# Side-chain changes in a minibinder against a putative pterin-4-alpha-carbinolamine dehydratase

The binder covers a largely hydrophobic surface formed by a helix, the edge of a neighboring β-strand and adjoining loops. This surface belongs to a putative pterin-4-alpha-carbinolamine dehydratase from Gammaproteobacteria. All structures and binding effects described here are computed predictions, not measurements.

Target sequence: MTLKQEHCEACRADAPAASQAEIGAWRDEIPDWKLIEEEGVQKLERQFSFPDFVAAMAFTGKVAALAEAEGHHPALLTEWGKVTVTWWSHKLRGLHRNDFICAARTDALAND

Starting binder, 67 residues: MSMKIEFTKDGNKVRMEIKPDEDSDTIYVEVEIPPGGKVDFDELAKLLEKAFPNKKLRVKIRFPDDN

Here is the predicted structure of the unmutated complex.
Amino acid sequence: MTLKQEHCEACRADAPAASQAEIGAWRDEIPDWKLIEEEGVQKLERQFSFPDFVAAMAFTGKVAALAEAEGHHPALLTEWGKVTVTWWSHKLRGLHRNDFICAARTDALAND
Amino acid sequence: MSMKIEFTKDGNKVRMEIKPDEDSDTIYVEVEIPPGGKVDFDELAKLLEKAFPNKKLRVKIRFPDDN
């Protein structure tokens, strides 16, 4: 089963941290996403390019619909021709499998 | 100074906070999407470009739920 075929599950503040092996394996399915750290919080981030603002906003809408359907929400920043999508789990102040699932599903929206 | 705009379309209430910077060519827009609400992002993009021509638009989407 690949990440893009999965759905997010409830994430509690006491969820166990993912192992390095798990993170490595999950990242292999989303190679275009950068692992970043902001104020001690690890996040997954990718920028998507589009021909104009309208196209960028249309993609933003698709990601917002995904977020509502999965009950897990990213940061979305839309500019002319660019959407920056950032996934992380606020309750963990870091990464959960849900973030990787949503990143993979975000990629699928961009290919569609 | 922020401007708070609220409109309803097809029963969906959409809130926006717009922060024009007097000394900048950038307009910051924060759009709050209600739970289960549907927003026509194509229409919103066209409206924003028409309202703020020749400005750089930076749009952030807010969700009312925890992230």

The binder's first helix lies against target F53, V54, M57, T60 and G61. Its fourth strand pairs with the target strand through backbone hydrogen bonds to L76 and T78, and the following loop reaches toward target H73. All substitutions are in the binder, and each mutant is compared with the incumbent, the best design so far.

## The helix face and the rim around target F53

The first mutant combines P35A, A45G and K60R. Loop residue P35 grazes target E68, helical A45 rests against target F53, V54 and M57, and strand residue K60 lightly touches target L76. Predicted affinity increases, and this mutant becomes the incumbent, carrying all three substitutions forward. A35 has no steady contact, G45 only brushes alanine's former partners, and R60 grazes target L76 and L77. Removing the methyl group may let the helix settle closer, although no substitution is isolated.

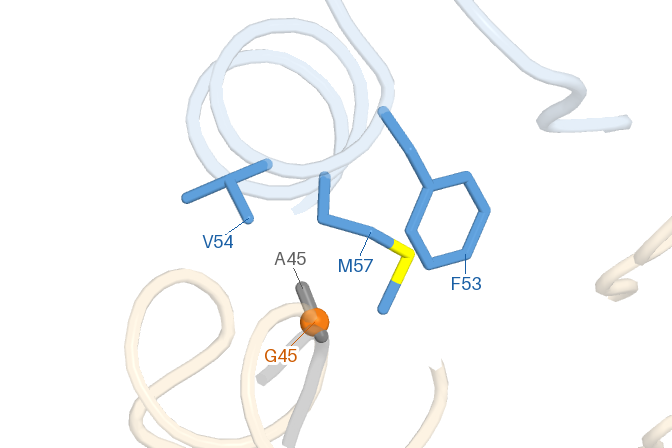
A45G beside target F53, V54 and M57, with the old side chain gray, the new one orange and target residues blue. The close-ups each come from a single predicted structure, whose polar contacts are dashed; the text goes by what most predictions agree on, which may be fewer bonds.

L57I changes a strand residue lying against target F53, while N67E changes the terminal residue, which has no steady contact. The mutant ranks worse. I57 still meets F53 and E67 remains free, but binder D66 loses its packing against target H73. The β-branched isoleucine may fit the ring less well, or the added negative charge may disturb the tail.

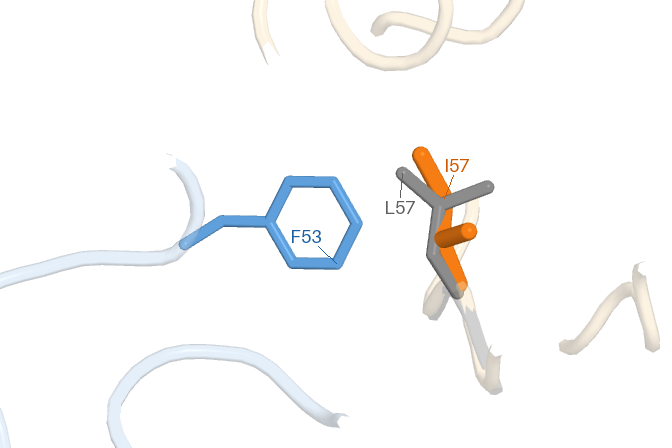
L57I next to target F53.

L44P, E49V and D66P replace residues that contact target M57, F53 and H73, respectively. The ranking is essentially unchanged, and the incumbent stays. P44 loses its contact, V49 reaches target W80 as well as F53, and P66 only grazes H73, to which the backbone of binder D65 now hydrogen-bonds. Proline usually strains a helix, so gains elsewhere may offset a cost.

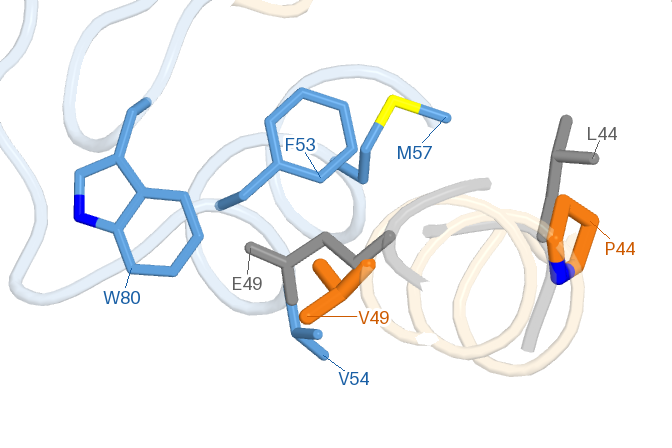
E49V and L44P with target F53, V54, M57 and W80.

The next mutant carries E49R and L57H, both at contacts with target F53, and R60Y, at a light contact with target L76 and L77. It is disfavored by the calculation. R49 and H57 still meet F53, Y60 lies against target A75 and L77, and binder D66 hydrogen-bonds to the backbone of target H73. However, binder K46, L48 and V59 lose contacts with the target helix, suggesting a poorer fit around the hydrophobic patch.

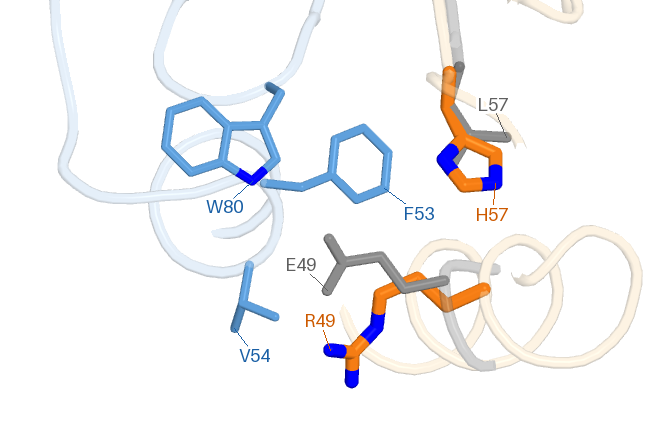
L57H and E49R near target F53, V54 and W80.

D42I and G45V alter helix positions that make only light contact, D42 with target V54 and G45 with target F53, V54 and M57. Predicted affinity decreases sharply. I42 has no steady partner. V45 presses against F53 and M57, while binder F41, L44 and K46 lose contacts with target T60, M57 and V54, respectively. Valine probably props the two helices apart.

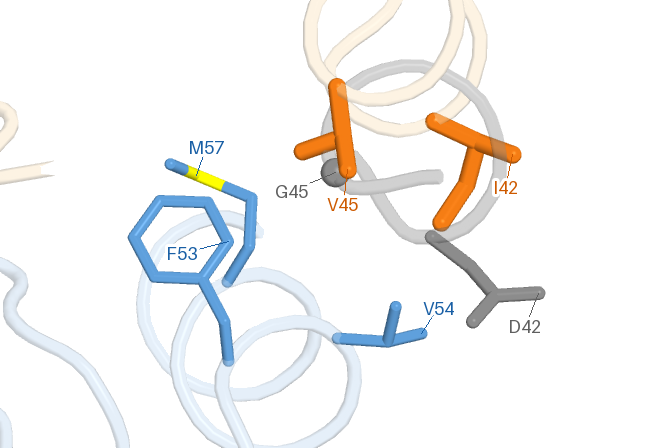
G45V and D42I facing target F53, V54 and M57.

L44S, K46L and L57A change residues packed against target M57, V54 and F53, in that order. This mutant ranks far worse. S44 and L46 only skim their partners, A57 retains its contact, and binder D66 loses its packing with target H73. Shortening two leucines plausibly removes hydrophobic burial, both at the interface and within the binder.

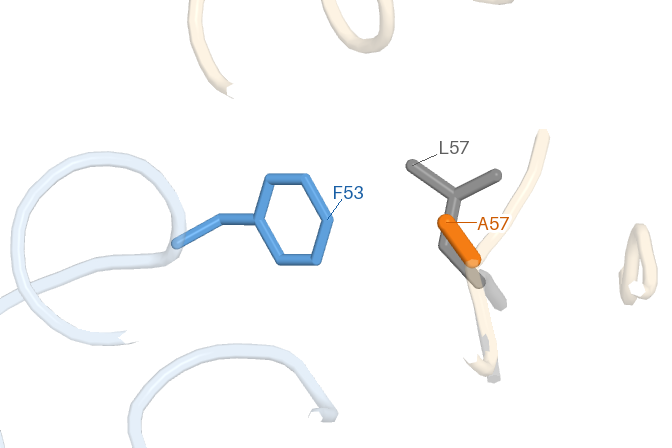
L57A beside target F53.

## The C-terminal loop and the paired strand

E49A shortens a helix side chain that meets target F53, while P64V and D66A change loop residues against target E68 and H73. The combination is predicted to impair binding. A49 only grazes target F53 and V54, V64 has no steady contact, and A66 stays against H73. Binder F63 also loses target A67. Thinner coverage of F53 or a loop loosened by the loss of proline could be responsible.

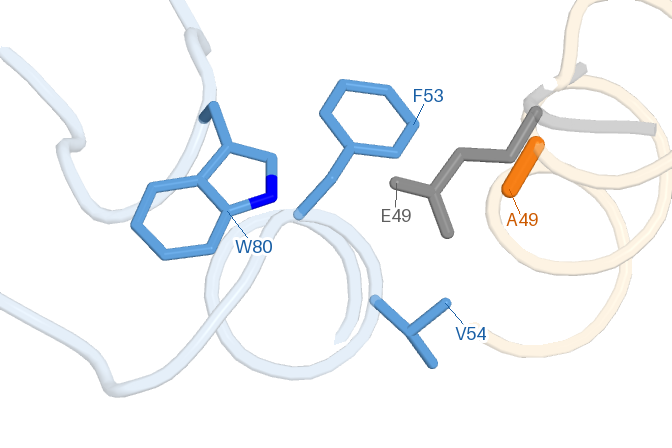
E49A with target F53, V54 and W80.

F41Y and F63K replace two aromatic residues: F41 lies over target M57, T60 and G61, and F63 sits among target A64, A67, H73, P74 and L76. The calculation strongly disfavors the pair. It yields no reliable bound structure, so new contacts cannot be assigned. Burying a charged lysine in a mostly nonpolar pocket is a likely cost, and the tyrosine hydroxyl may add to it.

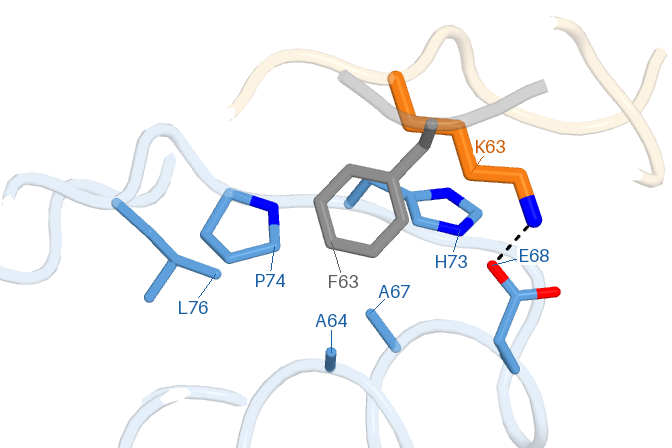
F63K at the site formed by target A64, A67, E68, H73, P74 and L76.

D42E and G45D change the light helix contacts around target V54. They accompany R58E, at a strand arginine that lies against target L77 and forms a salt bridge with target E79. Predicted affinity decreases greatly, and the binder's placement becomes uncertain. E58 would turn attraction to E79 into repulsion, while D45 would force a carboxylate against hydrophobic residues. Either could account for the result.

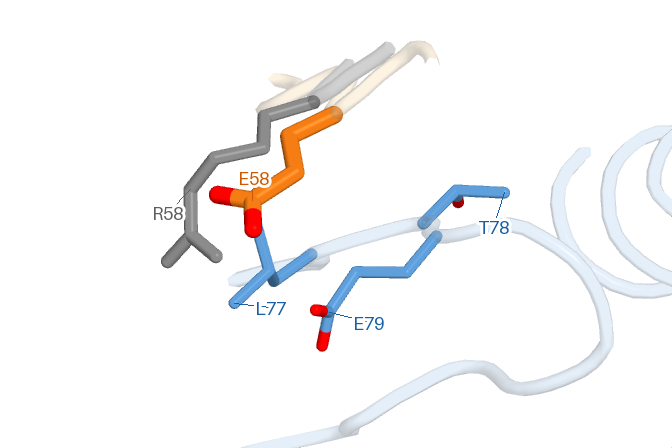
R58E opposite target L77, T78 and E79.

E6K and K56N alter strand residues without steady target contacts, and D66A again changes the residue against target H73. The mutant ranks about level with the incumbent and is not kept. K6 and N56 stay off the target, A66 keeps its contact, and binder F63 again loses target A67. D66A thus appears tolerable, which points toward E49A or P64V as the cause of the earlier decline.

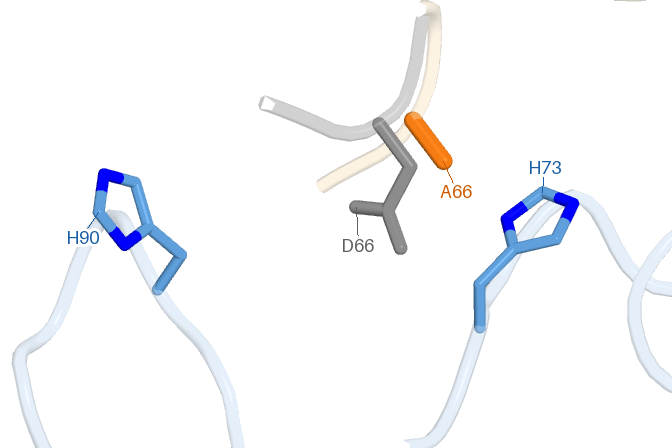
D66A near target H73 and H90.

L57Y changes the strand contact with target F53, and F63M changes the ring in the pocket between target A64 and L76. Together they are predicted to impair binding severely. No dependable arrangement of the complex emerges. Methionine is hydrophobic but may not replace a flat, rigid ring, and tyrosine may crowd F53.

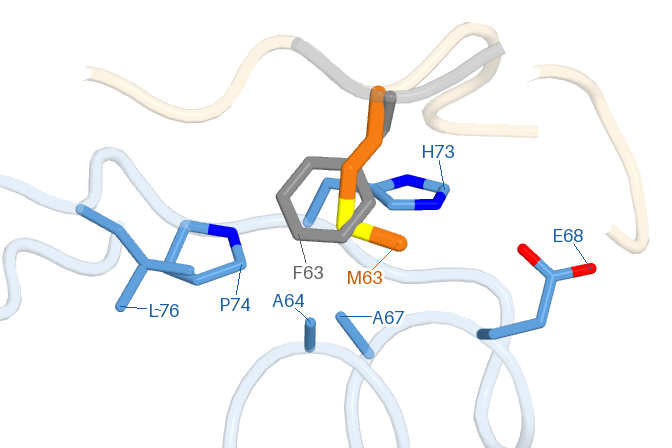
F63M among target A64, A67, E68, H73, P74 and L76.

L48F and L57Q replace two leucines that contact target F53, and D66P changes the loop contact with target H73. The result ranks much worse. F48 reaches target M57 as well as F53, Q57 still meets F53, and P66 grazes H73 as the backbone of binder D65 gains a hydrogen bond to it. D66P appeared earlier in a neutral mutant, so extra bulk at 48 or polarity at 57 is the likelier cause.

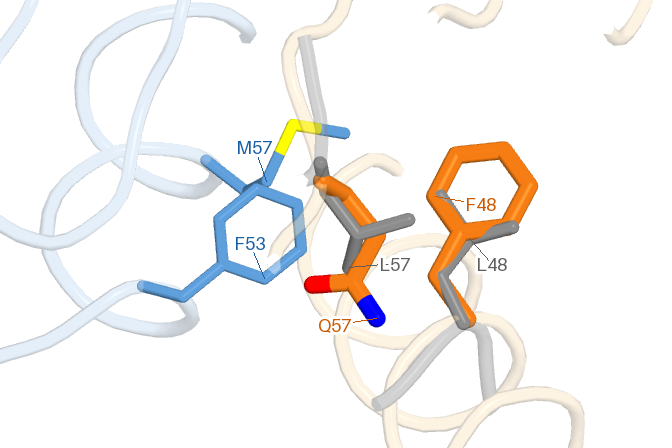
L57Q and L48F with target F53 and M57.

E49M and L57H alter two neighbors of target F53, while F63Q alters the pocket residue beside target P74 and L76. Predicted affinity decreases steeply, and the complex cannot be modelled with confidence. All three mutants lacking F63 share this behavior, suggesting that its ring is an anchor, although each carries other substitutions.

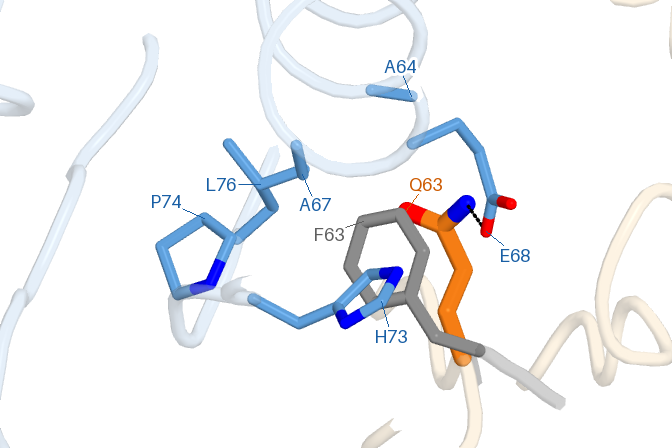
F63Q beside target A64, A67, E68, H73, P74 and L76.

## The binder helix along target V54 and M57

G45A and R60K restore starting residues at light contacts with the target helix and strand, respectively, and E49R changes a contact with target F53. The mutant is strongly disfavored. A45 again rests against target F53, V54 and M57, while R49 and K60 keep their predecessors' partners. Binder K46 loses target V54, and binder F63 loses target A67. Even a methyl group at 45 may displace the helix, though R49 and K60 could contribute.

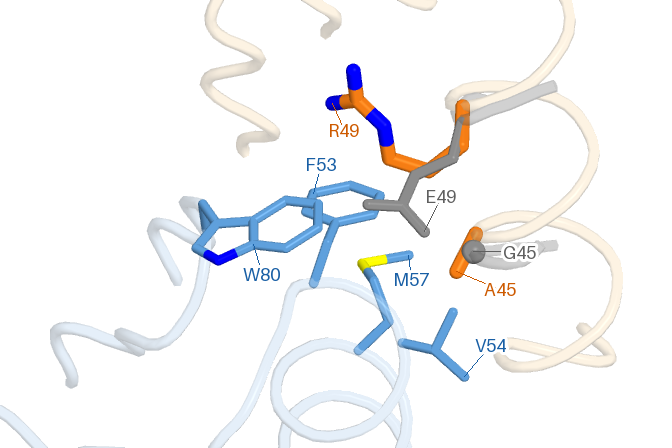
G45A and E49R with target F53, V54, M57 and W80.

D42I returns, now with G45F, at the two positions that lightly touch target V54. Predicted affinity decreases by a wide margin. I42 has no steady contact, and F45 lies against target F53 and M57. Binder D66 gains a hydrogen bond to the backbone of target H73, but binder F41 loses target M57 and T60, and binder L44 loses M57. As with valine, bulk at 45 appears to displace its neighbors, although I42 is present in both cases.

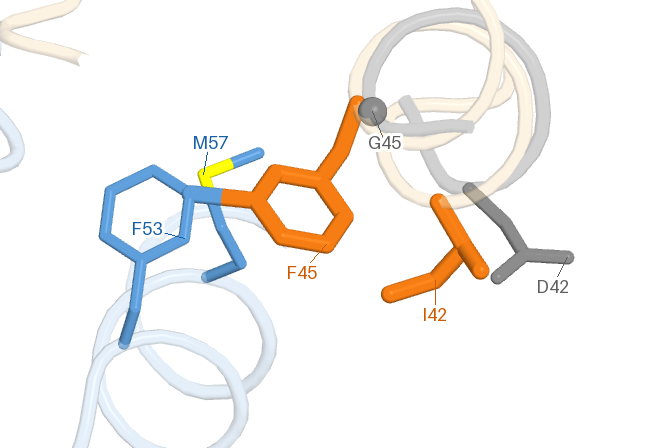
G45F and D42I near target F53 and M57, with the old binder laid onto the new pose.

G36R changes a loop glycine that grazes target E68, and D42Q changes the aspartate that brushes target V54. The pair is predicted to improve binding, and both substitutions pass into the new incumbent. Q42 now lies against V54, plausibly because a longer, uncharged side chain suits this nonpolar edge. R36 makes no steady contact, but binder I33 gains one with E68, while binder D66 loses its packing with target H73. The individual contributions are unresolved.

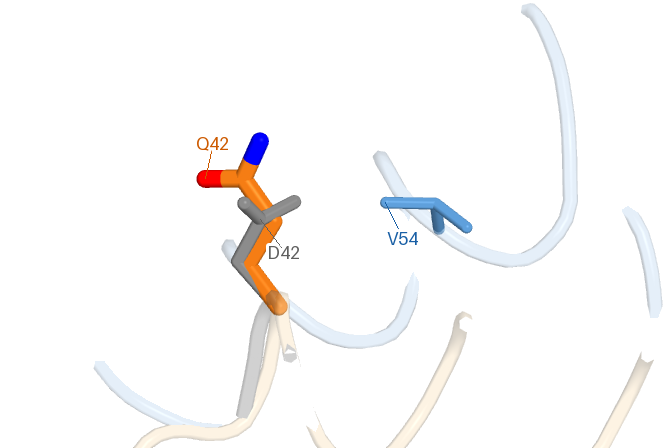
D42Q beside target V54.

F41Y, L44I and R58F change the ring over target M57, T60 and G61, the leucine against M57, and the arginine paired with target E79. The mutant ranks worse. Y41 also reaches target A64, I44 retains M57, and F58 covers target L77 and E79 without a salt bridge. Binder Q42 gains target A58 and binder I61 recovers its backbone hydrogen bond to target L76, while binder I33 and F63 lose target E68. The missing salt bridge may outweigh the added contacts.

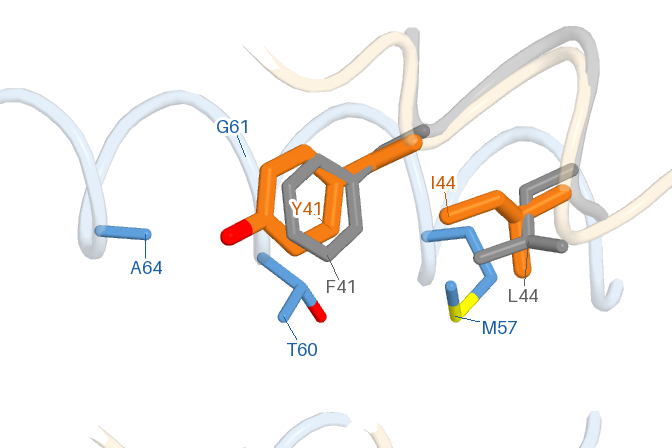
F41Y and L44I against target M57, T60, G61 and A64.

## The complete interface

The best design carries P35A, G36R, D42Q, A45G and K60R. It ranks far better than the starting binder, and its interface is predicted with confidence.

Final binder: MSMKIEFTKDGNKVRMEIKPDEDSDTIYVEVEIPARGKVDFQELGKLLEKAFPNKKLRVRIRFPDDN

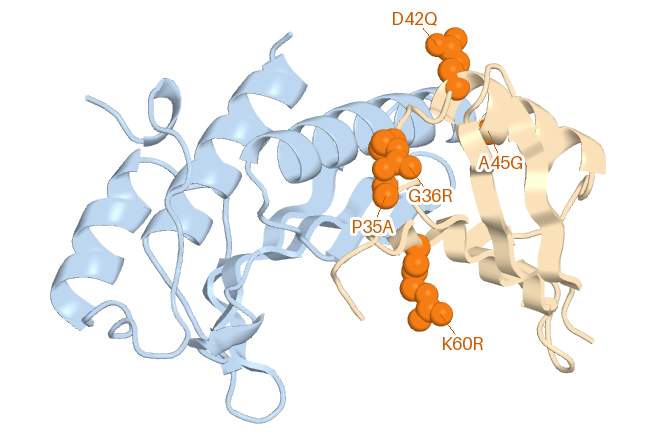
The whole final complex, with the target pale blue, the binder pale orange and side chains that differ from the start as orange spheres.

## What the target asks of a binder

The predictions favor a phenylalanine at each of two sites: binder F41 over target M57, T60 and G61, and binder F63 in the pocket lined by target A64, A67, H73, P74 and L76. Around target F53, they favor leucines at binder positions 48 and 57, with a side chain larger than alanine at 49, where glutamate serves and valine seems tolerated.

Along the target helix, the preferred arrangement is glycine at binder position 45, which probably allows a close approach, with binder Q42 and K46 against target V54. On the strand, binder V59 pairs with the backbone of target T78, binder I61 covers target T60 and L76, and binder R60 lies against target L77. A positive charge at binder position 58 complements target E79.

Binder position 66 appears more permissive. The calculations disfavor designs with bulk or charge at binder position 45, replacements for binder L57 or F63, or loss of the R58 salt bridge. Because substitutions are tested in combination, these preferences remain inferences.